# Side-chain swaps in a minibinder against an AMIN-like domain

The target is an AMIN-like domain-containing protein from Gammaproteobacteria. Its binding site lies across several beta strands and a short loop, where tyrosines and aliphatic side chains sit alongside lysines.

Target sequence: MKTNISGYFGLLTVLISLSNTTLAAPCTAYNTITKVTNTSIGNYDYVIFSIKKSSAPAYTVNSVTPPFYFDPSGNAVSVNGSAFKKIQFTGVEWMCSIPEVFQLPKIQIKDIKRTGQFEGVISYTVGYSNIPLTPPSQYITTYNYNAPGPLWKVVMKFKKN

Starting binder, 63 residues: MKYYSIVIAENTDKGTKSKNFIVSKEDMKKFGKKLNKLDKEEGYDLLELEELPYEEAMKRLKQ

The two are predicted to dock like this:
Amino acid sequence: MKTNISGYFGLLTVLISLSNTTLAAPCTAYNTITKVTNTSIGNYDYVIFSIKKSSAPAYTVNSVTPPFYFDPSGNAVSVNGSAFKKIQFTGVEWMCSIPEVFQLPKIQIKDIKRTGQFEGVISYTVGYSNIPLTPPSQYITTYNYNAPGPLWKVVMKFKKN
Amino acid sequence: MKYYSIVIAENTDKGTKSKNFIVSKEDMKKFGKKLNKLDKEEGYDLLELEELPYEEAMKRLKQ
């Protein structure tokens, strides 16, 4: 294994396709995304990140435009939508083996893809319709909340219409 | 029948407080309309939405 001690496999790798590729952690591990879901309720569409962490997760949310690439493999990531927000968590190294449980598309949120996992940084890109196009964004805000566990919830809120 | 635990932060003039609701799948649309009314008056943030096992839902509804 030439490139790194964490154990990347070239040979059988058509499939691993350089997923970058530390193994997933158990869902009980700290600094781990344990679930990523979306839901529509009331006037809003939501993306909900559940993160097992002793302190509040550090994150940023920025507008981004395609093309998108997975950090660090450089593999292209296709995200449906006409406007895009990237959420980036720092101090979060791991995820459960398949944390994403999505019901897509919704009226506003069209797609959600992981777009990075490297050196304690995990990112997701959310594609949405951004209707109406005036005003320029139907993304409202992102907030967090500490549920018992500790199990932090980081919630992205979008206006449904 | 599926049930959900839903936690909402309500943003009132006296501050933000959380409330927990147990809502069946069949009542989710009605609950959404209740949230729309709340949104017009005070505003709210969704904090949690989790499916509950049936026995846990029944236990909580007895309270």
């Amino acid at each position: 294994m030439k490139t790194n001690i964490s154990g990347y496999f070239g040979l059988l790798t058509v499939l691993i396709s350089l997923s970058n590729t530390t193994l997933a952690a158990p869902c009980t591990a700290y600094n781990t995304i344990t679930k990523v879901t979306n839901t529509s309720i009331g006037n809003y569409d939501y993306v909900i990140f559940s993160i097992k962490k002793s302190s509040a997760p550090a994150y940023t949310v920025n507008s981004v435009t395609p093309p998108f690439y997975f950090d660090p493999s450089g593999n292209a990531v296709s995200v449906n939508g006409s406007a895009f927000k990237k959420i980036q968590f720092t101090g979060v190294e791991w995820m459960c083996s398949i944390p994403e449980v999505f019901q897509l598309p919704k009226i506003q949120i069209k797609d959600i893809k992981r777009t990075g996992q490297f050196e304690g940084v995990i990112s997701y890109t959310v594609g949405y319709s951004n209707i109406p196009l005036t005003p320029p964004s139907q993304y409202i805000t992102t907030y967090n909340y500490n549920a018992p566990g500790p199990l932090w919830k980081v919630v992205m809120k979008f206006k449904k219409n | 029948m599926k049930y959900y635990s839903i936690v909402i932060a309500e943003n009132t003039d006296k501050g933000t407080k959380s409330k927990n609701f147990i809502v069946s799948k069949e009542d989710m649309k009605k609950f959404g309309k209740k949230l729309n009314k709340l949104d017009k008056e005070e505003g709210y943030d969704l904090l949690e939405l989790e499916e509950l096992p049936y026995e846990e839902a029944m236990k909580r509804l007895k309270q």

The binder meets this site with helix 1, which lies against target residues I41 to Y44, and with strand 3, which reaches target Y46, Y143, Y145 and nearby lysines. Each variant is compared with the parent, meaning the best design so far. All structures and changes in binding are computed predictions, and none has been confirmed by measurement.

## L to V at position 46

Binder L46, in strand 3, rests against target Y46, and its backbone hydrogen-bonds to target Y143. The valine variant probably binds less strongly, according to the prediction. It has no reliably modelled pose, but the shorter, beta-branched side chain may fall short of Y46.

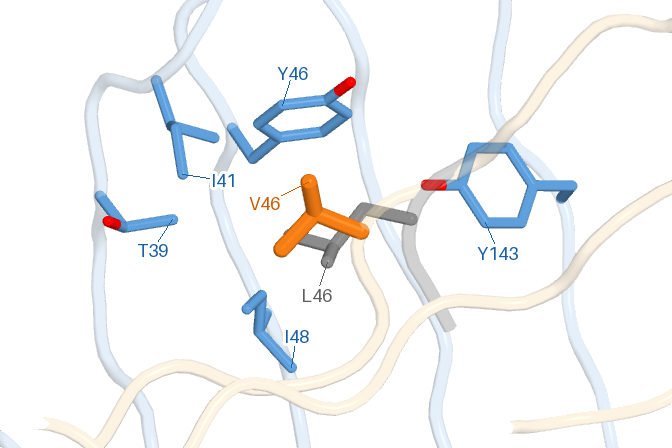
The L to V swap at position 46 near target Y46 and Y143, with the old side chain in gray, the new one in orange and target residues in blue. Here and below, any dashes link polar atoms that lie close in one sampled model; the discussion ignores those that don't recur across predictions.

## D to K at position 39 and E to Y at position 50

Binder D39, in helix 1, touches and hydrogen-bonds to target Y44, while E50, in strand 3, forms salt bridges with target K35 and K153. The variant with both swaps is predicted to bind the target far worse. Its placement is uncertain. Removing acidic groups beside a lysine-bearing surface is a plausible cause, though this variant cannot apportion the loss.

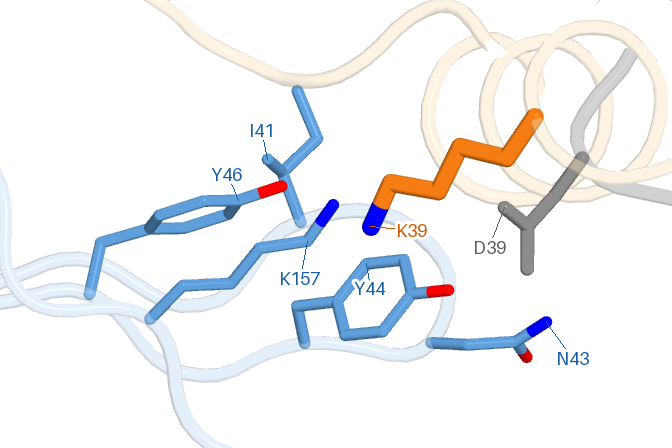
The D to K swap at position 39, overlaid on the parent's pose near target N43, Y44 and K157.

## L to Q at position 49

Binder L49, in strand 3, lies against target T39. Carrying glutamine here, the binder is expected to bind worse than the parent. No dependable pose emerges, but a polar amide would likely be costlier to bury than leucine.

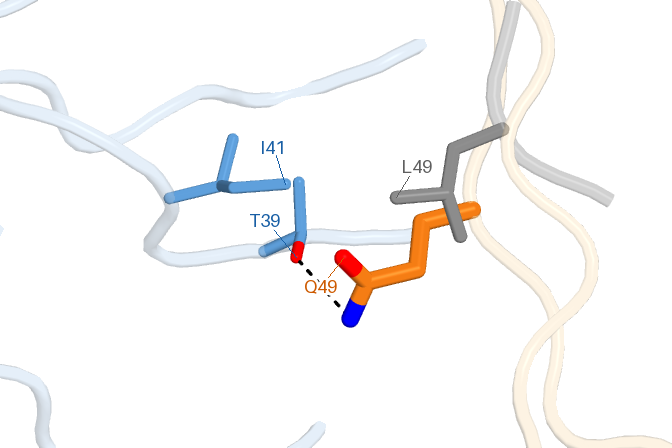
The L to Q swap at position 49, beside target T39 and I41.

## D to M at position 39

This swap replaces the binder aspartate that hydrogen-bonds to target Y44. The mutation severely compromises predicted affinity, and the new contacts cannot be assigned. Methionine is longer and nonpolar, so it probably cannot stand in for the carboxylate.

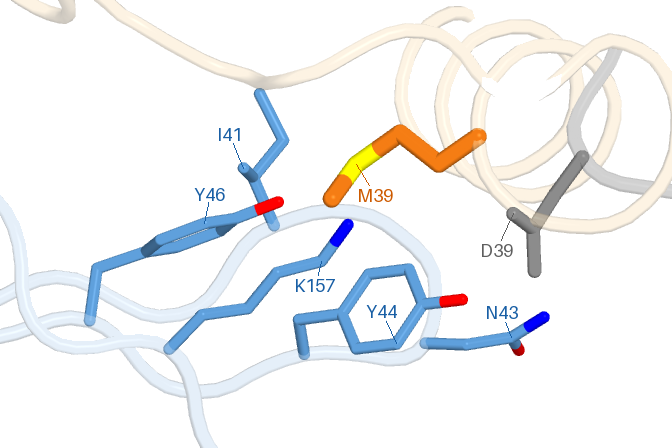
The D to M swap at position 39, overlaid on the parent's pose near target N43, Y44 and K157.

## E to W at position 50

Binder E50 pairs with target K35 and K153. The binder bearing tryptophan is predicted to stick to the target far worse than the parent. Its position on the target is unresolved, but a bulky neutral ring cannot form salt bridges, which may explain the loss.

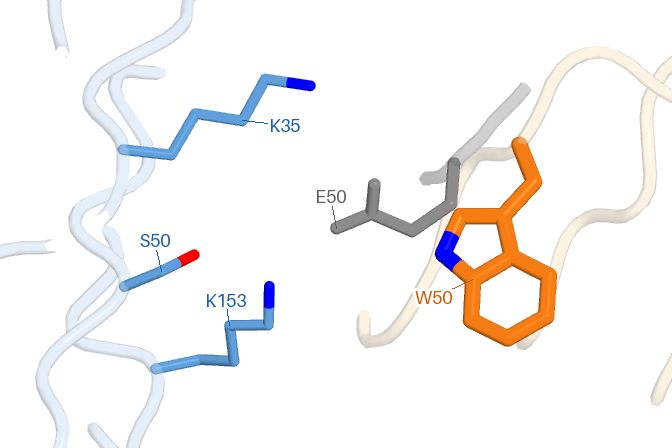
The E to W swap at position 50, near target K35, S50 and K153.

## N to H at position 36 and D to A at position 39

Binder N36, in helix 1, sits against the target loop at G42 and N43 and hydrogen-bonds to N43, including its backbone. Binder D39 engages the adjacent target Y44. With both swapped, the binder is computed to underperform the parent by a wide margin. There is no trustworthy pose. The helix may lose its polar hold around the loop, but neither swap is tested alone.

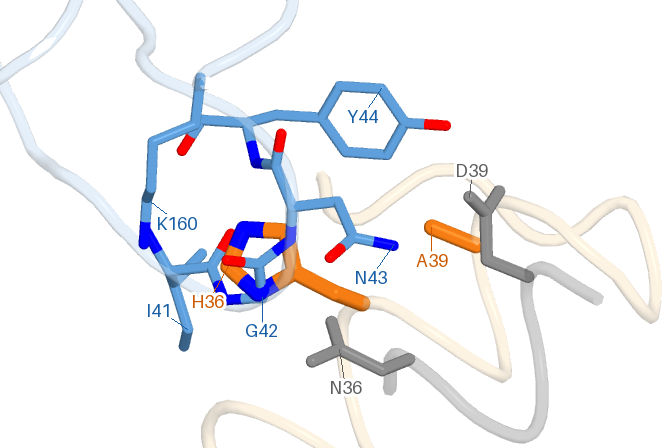
The swaps N to H at position 36 and D to A at position 39, overlaid on the parent's pose near target G42, N43 and Y44.

## D to K at position 39

Here lysine replaces binder D39, the partner of target Y44, with E50 left intact. The prediction is that this variant binds less strongly, and its pose is again unclear. Loss of the carboxylate is the likely reason. Charge alone is an incomplete explanation, since reversing it costs less than introducing neutral methionine.

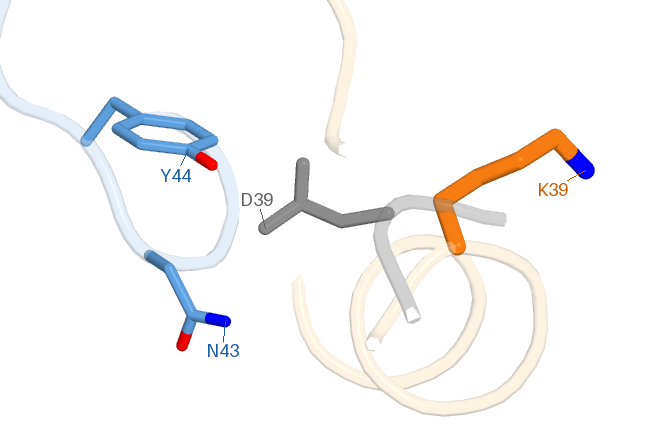
The D to K swap at position 39, beside target N43 and Y44.

## D to G at position 39

Glycine removes the binder side chain that meets target Y44. This variant is predicted to bind the target far worse and cannot be placed with confidence. Glycine may loosen the helix, but the missing aspartate is what all the swaps at this position share.

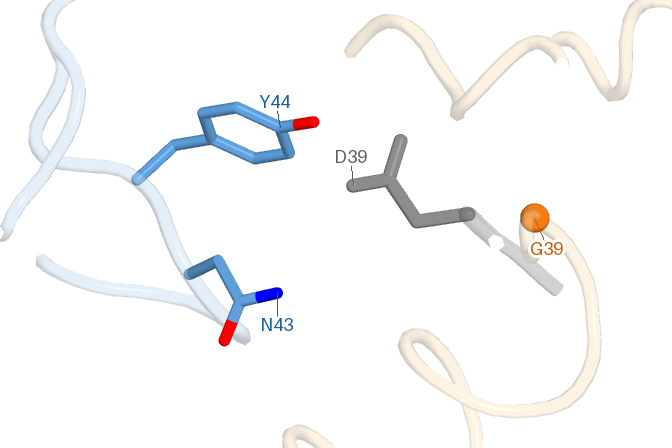
The D to G swap at position 39, beside target N43 and Y44.

## N to K at position 11

Binder N11, in strand 1, makes no lasting contact with the target. Carrying lysine, the binder is predicted to bind better than the parent. K11 has no steady partner on the target either, so the contacts do not explain the gain. This variant replaces the starting design as the parent.

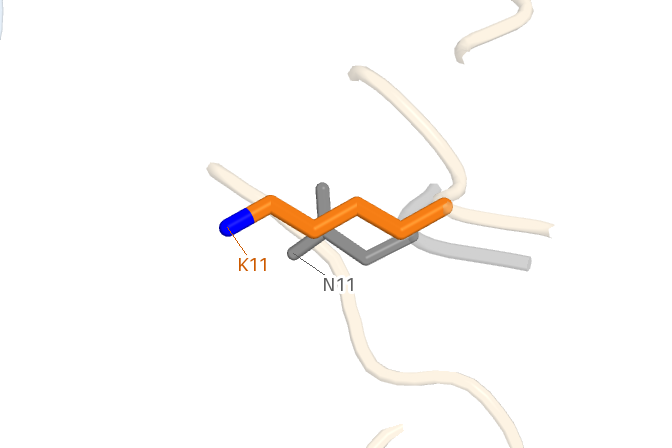
The N to K swap at position 11, with no target residue near enough to be drawn.

## E to L at position 50

In the new parent, binder E50 forms a salt bridge with target K35. The mutation to leucine sharply compromises computed affinity. L50 makes no consistent contact with the target. Together with the tryptophan variant, this suggests that the position needs a negative charge, for which hydrophobic bulk is no substitute.

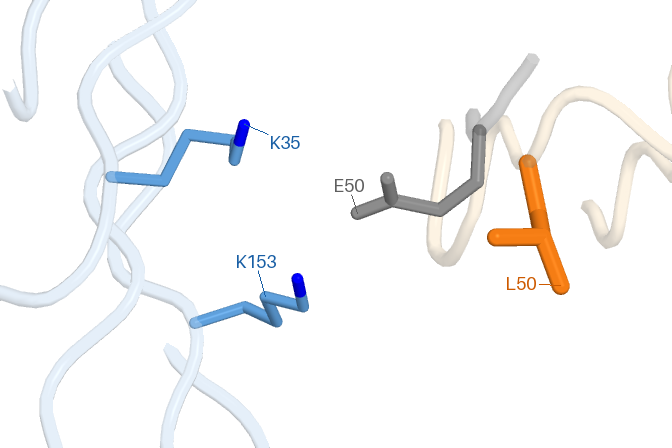
The E to L swap at position 50, near target K35 and K153.

## L to V at position 47

Binder L47, in strand 3, leans on target Y145. The binder bearing valine is expected to stick to the target better than the parent. V47 keeps that contact and also touches target K153. Valine favors beta strands and may seat this one better.

Elsewhere, binder S18 gains a hydrogen bond to target Y145, and binder K11 meets target Y143 while approaching the like charge of target K157. Binder D39 loses its contacts with target Y44, so that particular pairing appears dispensable. V47 is carried forward alongside K11.

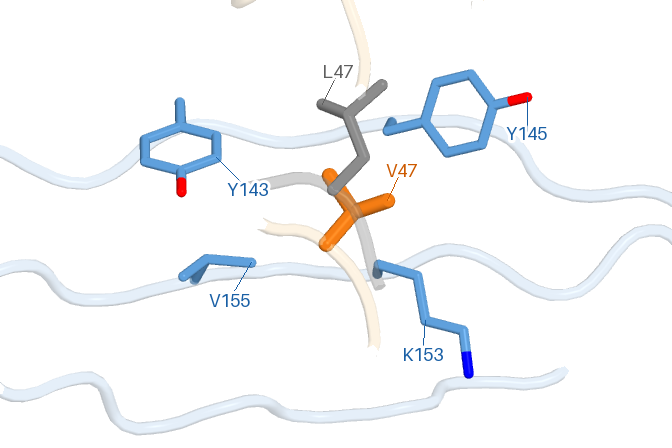
The L to V swap at position 47, among target Y143, Y145, K153 and V155.

## E to K at position 10 and E to D at position 48

Binder E10, in strand 1, has no stable target contact, while E48, in strand 3, forms a salt bridge with target K153. With both swaps, the binder is predicted to outperform the parent. D48 keeps the salt bridge and also nestles against K153, whereas K10 only grazes target Y145.

The backbone of binder A9 now hydrogen-bonds to Y145, although binder S18 no longer does. Binder K11 leaves target Y143 and K157 to lie against Y145 and hydrogen-bond to the backbone of target N144. A better seated strand 1 and less charge repulsion may account for the gain, but neither swap can be credited alone. Both pass into the new parent.

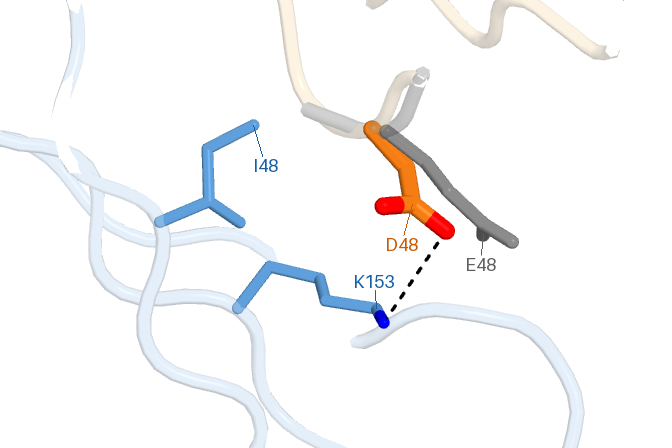
The E to D swap at position 48, near target I48 and K153.

## A to S at position 9 and N to S at position 36

Binder A9 touches target Y145 and bonds to it through the backbone, while binder N36 fits against target G42 and N43. The variant with serine at both positions probably binds less strongly, as modelled. S9 still touches Y145 but lacks the backbone bond. S36 keeps the hydrogen bonds to N43 but gives up the packing against the loop.

Binder K11 also loses its hold on target N144 and Y145, and binder D45 its hydrogen bond to Y145. New contacts from binder V7 and S18 to Y145, and from D39 to target Y44, apparently do not compensate. Either swap could be responsible.

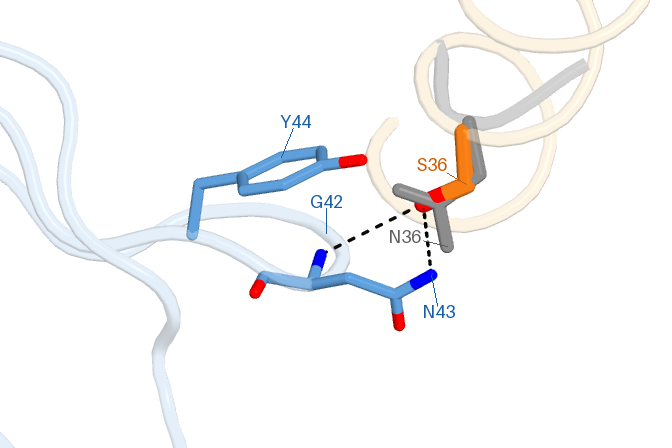
The N to S swap at position 36, beside target G42, N43 and Y44.

## D to F at position 45 and L to W at position 46

Binder D45 lies against target Y143 and Y145 and hydrogen-bonds to the latter, while binder L46 meets target Y46 and Y143. The paired mutations greatly compromise predicted affinity. No credible pose is found. Large adjacent rings may crowd the tyrosines, and phenylalanine cannot supply aspartate's hydrogen bond, but these effects cannot be separated.

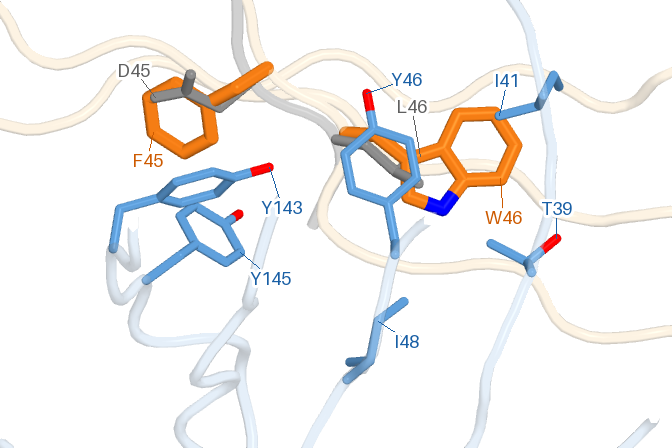
The swaps D to F at position 45 and L to W at position 46, near target Y46, Y143 and Y145.

## D to I at position 45 and V to L at position 47

Binder D45 contacts target Y143 and Y145, and binder V47 contacts target Y145 and K153. The binder bearing isoleucine and leucine at these positions is predicted to stick far worse than the parent. I45 touches the same tyrosines without the hydrogen bond, and L47 loses K153.

The hydrogen bonds from binder A9 to target Y145 and from binder K11 to target N144 also disappear, though the K11 backbone gains one to Y145. Undoing the earlier valine swap probably contributes, and losing the polar group at position 45 may add to the cost.

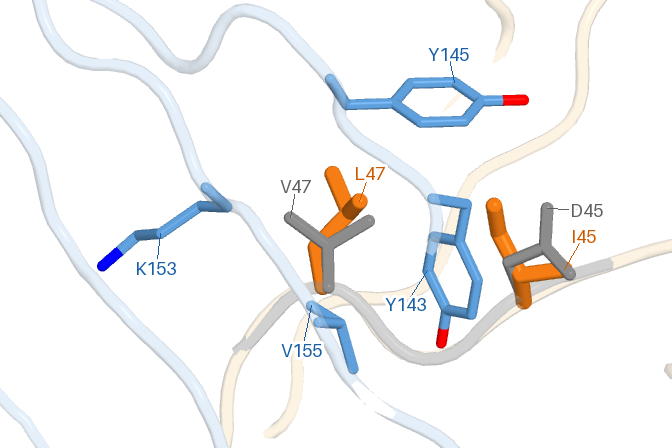
The swaps D to I at position 45 and V to L at position 47, among target Y143, Y145 and K153.

## K to R at position 11

Binder K11 hydrogen-bonds to the backbone of target N144 and rests on target Y145. With arginine, the binder is computed to perform about like the parent. R11 makes the same contacts, suggesting that either long, basic side chain can serve. The parent keeps its lysine.

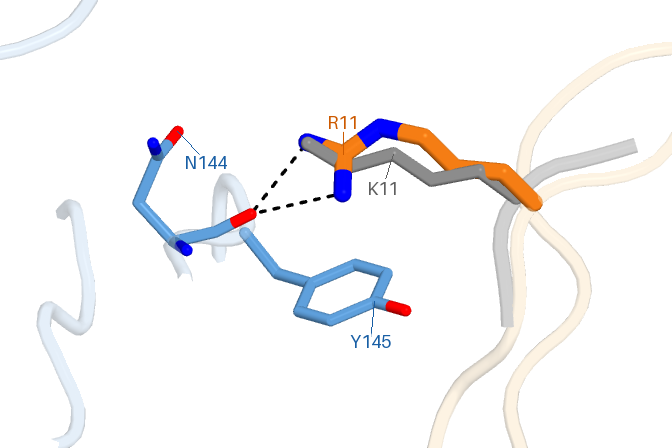
The K to R swap at position 11, beside target N144 and Y145.

## The resulting design and what the target wants

The best design combines N to K at position 11, L to V at position 47, E to K at position 10 and E to D at position 48. It is predicted to bind far better than the start, and its interface is modelled with confidence.

Final sequence: MKYYSIVIAKKTDKGTKSKNFIVSKEDMKKFGKKLNKLDKEEGYDLVDLEELPYEEAMKRLKQ

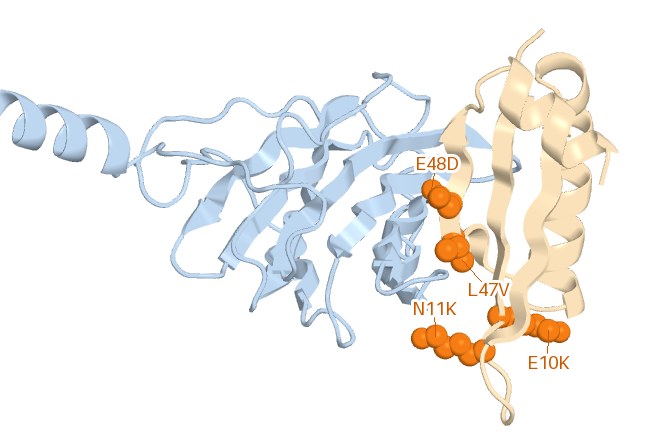
The whole final complex, with the target in pale blue, the binder in pale orange and the side chains that differ from the start as orange spheres.

The predictions favor a hydrophobic center flanked by acidic side chains. Binder F31, L35 and L49 cover target I41, although the first two are never varied. Leucine is preferred to valine at position 46 and to glutamine at position 49, whereas valine is preferred to leucine at position 47. Around these, binder D39, D48 and E50 pair with target K157, K153 and K35, respectively, in the final model.

The predictions also favor residues that both pack and hydrogen-bond: binder N36 at the target loop, A9 and D45 at target Y145, and lysine or arginine at position 11 beside target N144 and Y145. They argue most clearly against replacing the acids at positions 39 and 50. On the less direct evidence of paired swaps, they also disfavor a hydrophobic residue at position 45, large aromatics at 45 and 46 together, and serines at 9 and 36 together.